The target was cytochrome c556 from Shewanella.

Target sequence: MRFKMLVLATIASSVLATAQAGEFKKPEDAIHYRQAVFEVLGHNFADIGAMVKGKKPFDKTAVVYRAENIAVLAKLPLEGFIDGTETGHTEARATLWKNKADFESKLSDMQQNTLKLLSAAKSGDESQVKQAFAMTAKSCKACHDVYKKD

Starting minibinder sequence: SADEVLEAAFPILFDVAEAHGLDELETELLDFLEAHGDDEKRQFAFAREVFSRLLAVVAENGDDSELAQRLRERYEEFKRVEAQQ

Predicted structure:
């Protein structure tokens, strides 16, 4: 009984350490996770895009809703870029794993821009939302062109 | 650095375009940044063109506001960094 409890405590510590690094059961799950996050993020971002481009009426409440979602979603993809996911059904270039610091810097720039977008959205100033949307789109493109497959 | 100057330039270009009611220029800025967010050479060329257009508009309208002053100051820094590229 006591020896089995010590083993359980050791396993629990190992599981917590590996859970942080290997939260996903399989590499495919990590790939699917980051792709799903980007897909949902893209939908919310496109809806703001439609409003700032005049494709639909600008609605402050709708923009705030979308910008809040985007700010949360922007934090999530990084955990899906674990080692061993440079291959498989991925849109990510393998060079990402050789340039992690630059990738994380570009991802951080995008995250900061999504916070500025949220701040602009809460102001209700359509021109400030347009500006912050453009800067966010710029940072998304900058990361995609280096680290996303054609 | 080049990235920092460009990141600082585009917001002031948007602000001045709005202040002078240049809706078409704001659309140009938006479309450009969506299409060329990774291309610093294109960004420097485009930003230079927009700076020139806005400085002319500011001068024509006699705009001596703080925003117009910031446009001129940002342009001088932009030129110094661009010359190093």

Nothing was measured in a laboratory: every structure and every effect on binding was a computed prediction.

## Round 1: G37→W

The binder's loop residue G37, which lightly brushed target K138, K141 and A142, became tryptophan. With this change, predicted binding went down. The variant had no reliable bound position, perhaps because the loop lacked room for a large ring or needed glycine's flexibility.

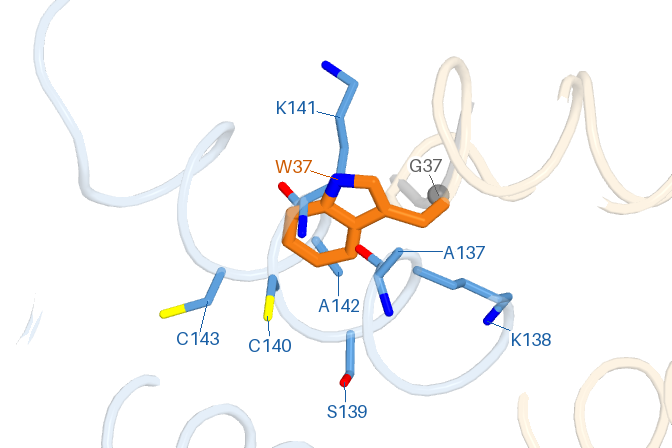
G37→W overlaid on the earlier pose, with the old residue gray, the new one orange and target residues, including K138, K141 and A142, blue. These views use one predicted model apiece and draw its polar contacts as dashes; the text counts only contacts that most of the models share.

## Round 2: L33→V

L33, on the binder's second helix, lay against target A134 and K138. Valine was tried, and modelled binding dropped. No clear docking remained, suggesting that the shorter side chain could not fill leucine's place.

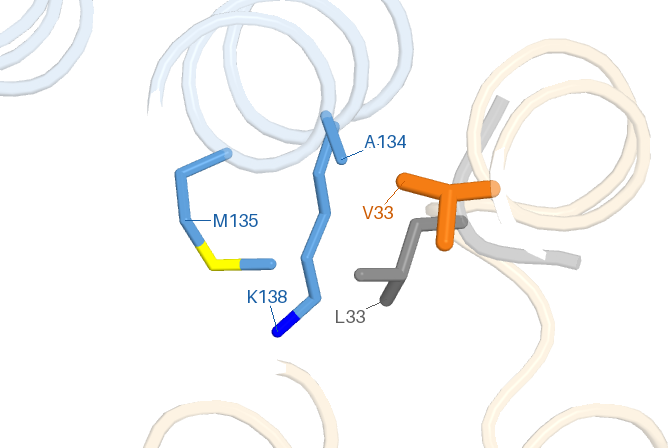
L33→V beside target A134, M135 and K138.

## Round 3: D15→Y

D15, on the binder's first helix, formed a hydrogen bond with target Q131. Next to the working design, still the starting sequence, the D15→Y variant was predicted to bind worse. Its placement was uncertain, and the bulky ring probably could not reproduce aspartate's short polar link.

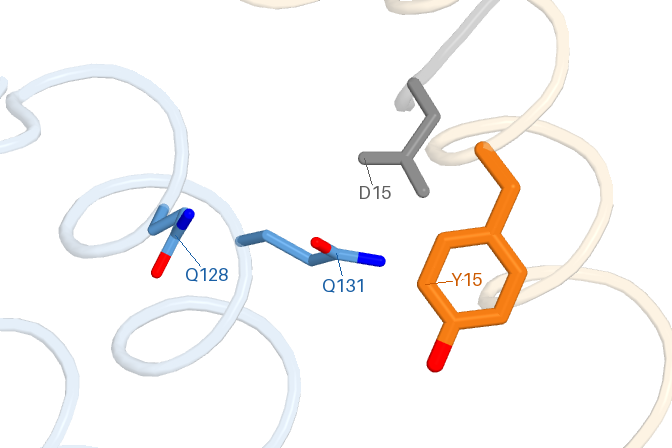
D15→Y near target Q128 and Q131.

## Round 4: D15→H/L33→Y

This pair altered both the hydrogen bond to target Q131 and the packing against target A134 and K138. The variant was expected to lose affinity. No dependable complex emerged, and either a lost bond or crowding by tyrosine could have been responsible.

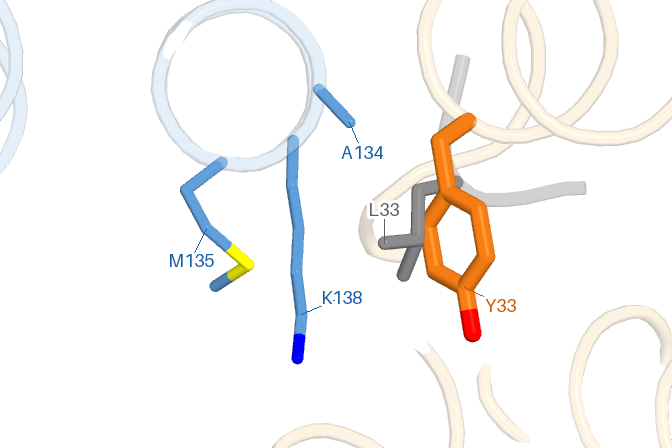
L33→Y beside target A134, M135 and K138.

## Round 5: D38→L

The binder's loop residue D38 rested against target A142 and D145, bringing two negative charges together. D38→L weakened predicted binding. Although the repelling charge was gone, the variant found no convincing fit, possibly because a bulky hydrophobic group suited this polar spot poorly.

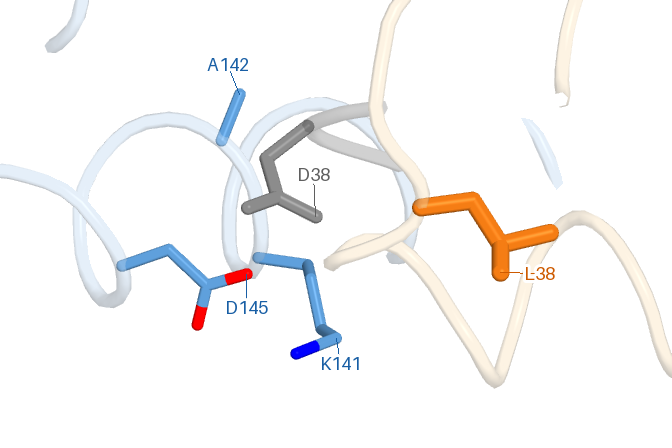
D38→L overlaid on the earlier pose, near target K141, A142 and D145.

## Round 6: D15→T/E34→L

Binder D15 bonded to target Q131, while E34, on the second helix, formed a salt bridge with target K53 and touched A137. With both replaced, computed binding went down. The bound arrangement was unresolved, and the loss of either polar link might have explained the decline.

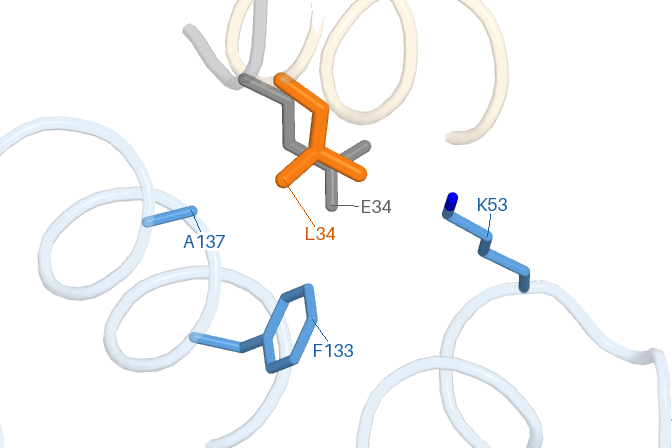
E34→L among target K53, F133 and A137.

## Round 7: L30→I

L30, on the binder's second helix, sat against target K53, F133 and A134. Isoleucine was tried, and modelled binding rose sharply, making this the working design.

I30 kept target K53 and F133, gave up A134 and reached V52 and K130. Leucine and isoleucine are equal in size, but isoleucine branches closer to the backbone. The gain therefore probably came from shape: a closer fit to a patch formed by valine, phenylalanine and the hydrocarbon stems of lysines.

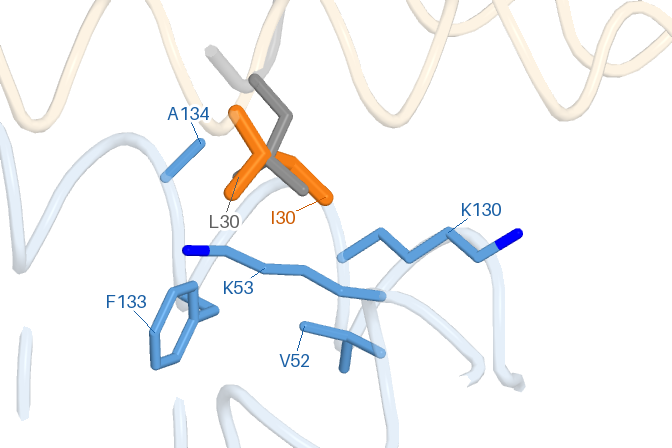
L30→I among target V52, K53, K130, F133 and A134.

## Round 8: E18→V

E18, on the binder's first helix, leaned on target S127. Compared with the working design, the E18→V variant was predicted to bind far worse. It had no well-defined pose. So modest a contact hardly explained the loss, but valine branches at its β-carbon and may have strained or crowded the helix here.

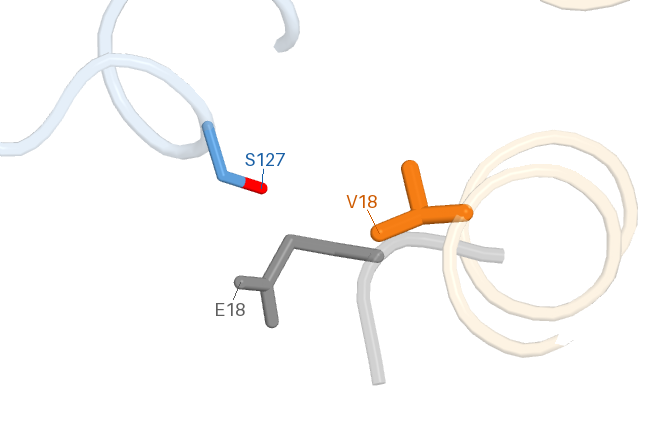
E18→V beside target S127.

## Round 9: E18→I/E34→K

Binder E18 touched target S127, and binder E34 paired with target K53 while lying against F133 and A137. The double variant was expected to lose much of its affinity. It could not be placed reliably. Lysine would have faced a like charge and isoleucine shared valine's branching, so either change could have done the damage.

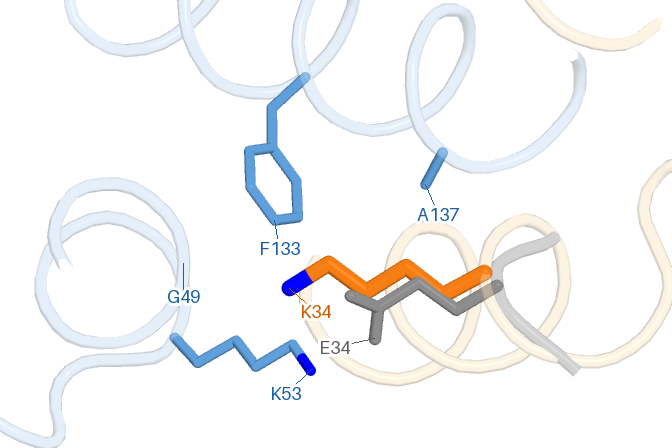
E34→K overlaid on the earlier pose, near target K53, F133 and A137.

## Round 10: E34→W

Here binder E34, the partner of target K53, was replaced alone. E34→W greatly weakened predicted binding. Tryptophan met target F45 and A137, and the backbone of binder A35 gained a hydrogen bond to target K141. These contacts apparently could not make up for the missing salt bridge.

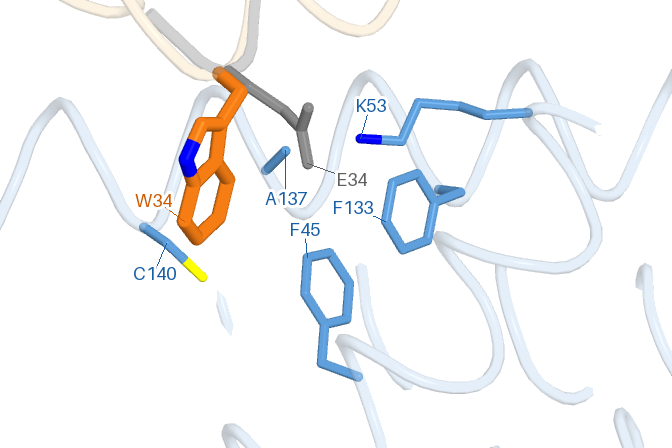
E34→W among target F45, K53, F133 and A137.

## Round 11: F10→A/P11→Q

On the working design's first helix, F10 had no consistent partner and P11 only grazed target Q131. With both changed, computed binding stayed put, and the pair was not kept. A10 and Q11 made only faint contact with target M135 and Q131, respectively, while binder Q43 gained a hydrogen bond to target K138. The aromatic ring seemed dispensable in this setting.

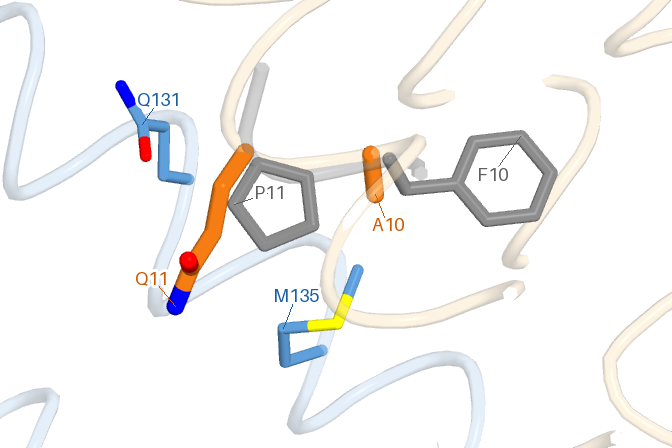
F10→A/P11→Q near target Q131 and M135.

## Round 12: E18→Y

Tyrosine was tried in place of binder E18, which lay against target S127. Modelled binding held about steady, and the working design kept glutamate. Y18 made the same contact, suggesting that this position needed no charge and accepted bulk farther from the backbone.

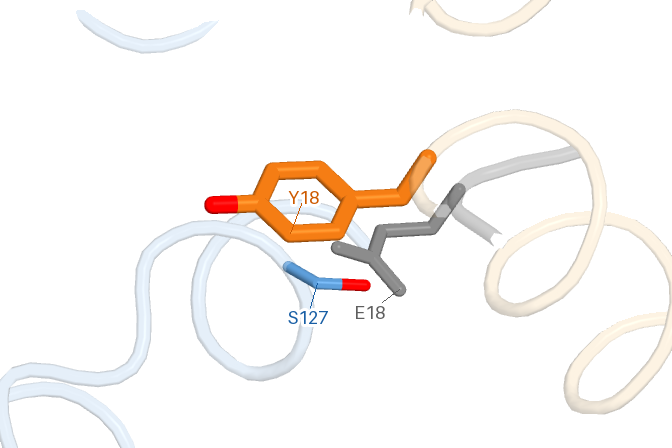
E18→Y beside target S127.

## Round 13: E26→Y/I30→M

On the binder's second helix, E26 lay along target K130 in a salt bridge, and I30 fitted among target V52, K53, K130 and F133. Next to the working design, the variant was predicted to bind far worse. No trustworthy pose was found. Flexible methionine may have lost isoleucine's fit, or tyrosine may have disturbed the shared lysine contact.

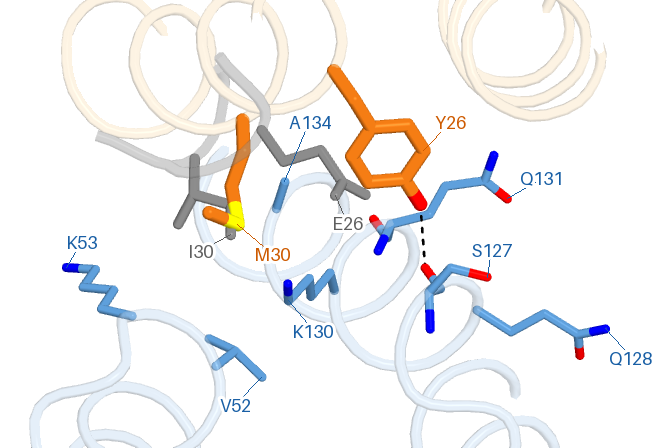
E26→Y/I30→M near target V52, K53, S127 and K130.

## Round 14: E34→T

Threonine replaced binder E34, which bridged to target K53 and touched F133 and A137. The variant was expected to lose affinity. T34 retained only the contact with target A137, presumably because a short, neutral side chain could neither reach as far nor pair with the lysine's charge.

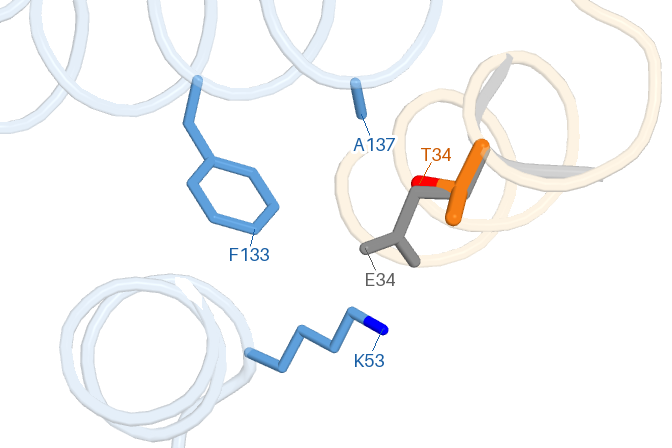
E34→T among target K53, F133 and A137.

## Round 15: D38→G

Binder D38 still pressed against target A142 and the like-charged D145. D38→G greatly improved predicted binding and joined L30→I in the working design.

G38 only skimmed target K141, A142 and D145. Relief of repulsion probably helped, but leucine had also removed the charge and fared worse, albeit in the starting sequence. Glycine's small size or its freedom to adopt unusual loop angles may therefore have mattered too.

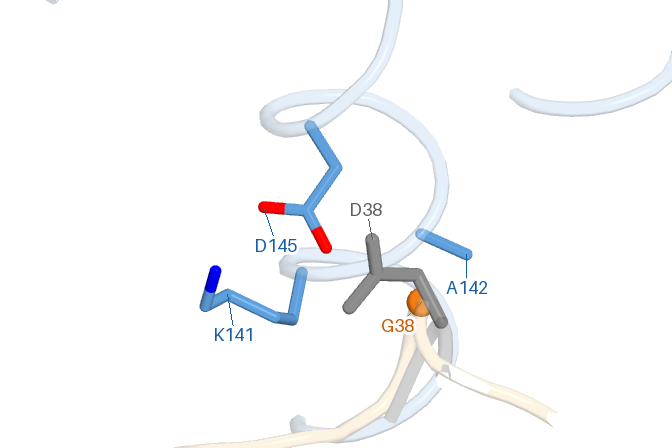
D38→G near target K141, A142 and D145.

## Round 16: P11→Q/E18→A

Binder P11 scarcely reached target Q131, and binder E18 rested on target S127. With these changes, computed binding went up, and both were carried forward.

Q11 settled against target Q131, while A18 kept little contact with S127. Binder E26 gained packing against target K130, and binder E7 lost its salt bridge to target K138. Alanine favors helices and proline tends to disrupt them, so a steadier first helix was a plausible cause, though neither change was tested alone.

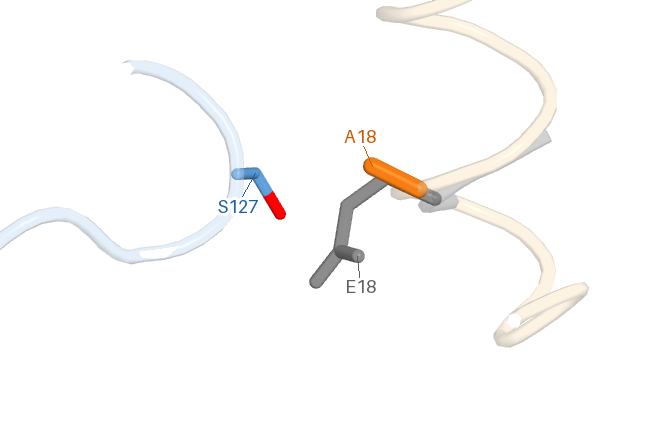
E18→A beside target S127.

## Round 17: D15→R/E34→L

Binder D15 and E34 still held their polar links to target Q131 and K53, respectively. Against the working design, the variant was predicted to bind worse. R15 hardly met target Q131, and L34 lay against target F133 and A137 without a salt bridge. Hydrophobic contact seemed a poor exchange for the two links, whose separate costs remained unknown.

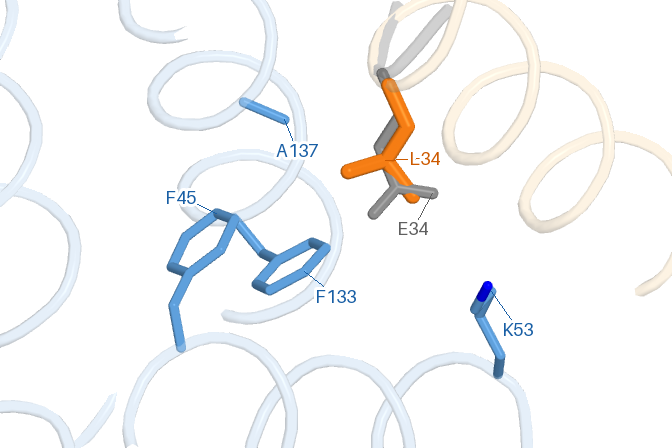
E34→L among target F45, K53, F133 and A137.

## Round 18: E26→Q

Binder E26 both lay along target K130 and paired with its charge. The E26→Q variant was expected to keep roughly the same affinity and was not adopted. Glutamine preserved the packing without the salt bridge, suggesting that length mattered more than charge here.

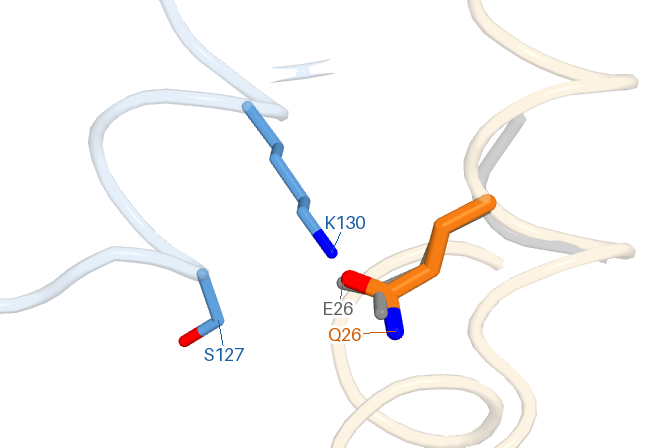
E26→Q near target S127 and K130.

## Round 19: F10→N/E26→A

Binder F10 now grazed target M135, while binder E26 held target K130. The pair of changes was tried, and modelled binding dropped. N10 rested against target M135 and binder Q43 gained a hydrogen bond to target K138, but A26 almost lost touch with target K130. That lost packing was a likely cause, although asparagine's share could not be separated.

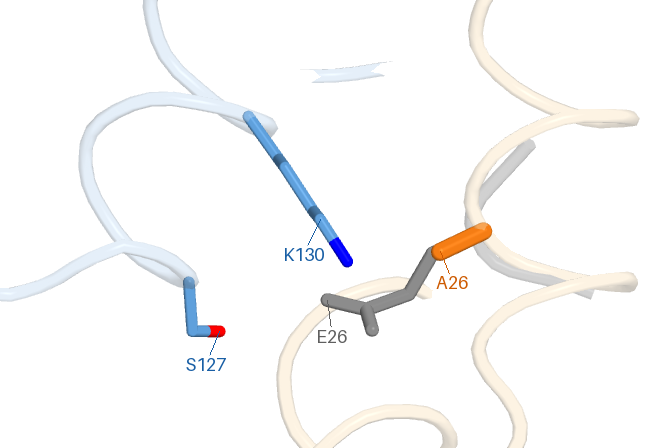
E26→A near target S127 and K130.

## What the predictions favored

The best design carried P11→Q/E18→A/L30→I/D38→G. It had a confidently modelled interface and was predicted to bind far better than the start.

Final sequence: SADEVLEAAFQILFDVAAAHGLDELETELIDFLEAHGGDEKRQFAFAREVFSRLLAVVAENGDDSELAQRLRERYEEFKRVEAQQ

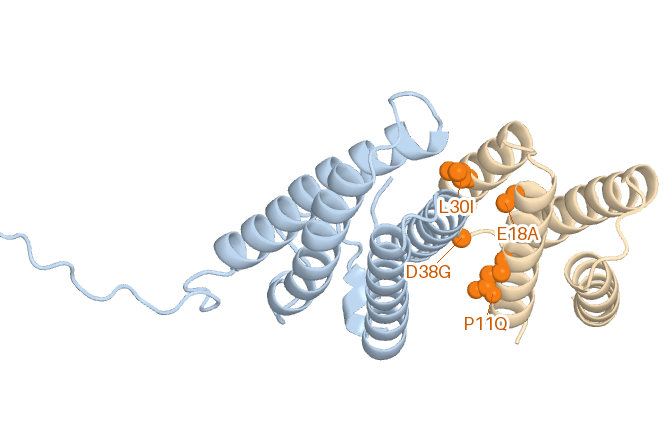
The final complex, with the target pale blue, the binder pale orange and the side chains that differ from the start as orange spheres.

The predictions favored a closely fitted hydrophobic center. Binder I30 met target V52, K53, K130 and F133, and binder L33 covered target A134 and K138. Binder F14, never varied, lay across target K130, Q131 and A134.

Around that center, they favored glutamate at binder position 34 to pair with target K53, and aspartate at 15 to bond with target Q131. Every variant that replaced either fared worse. Position 26 accepted glutamate or glutamine along target K130. Binder D3, D23 and D31 added untested salt bridges to target K138, K130 and K53, respectively. At the edges, the preference was for glycine at binder positions 37 and 38, and for Q11 together with A18.

Among single changes, the predictions argued against bulky hydrophobic residues in the binder's loop, valine at 18 or 33, and giving up the acid at 34. Negative charge appeared useful opposite target K53, whereas beside target D145 the favored residue had no side chain at all.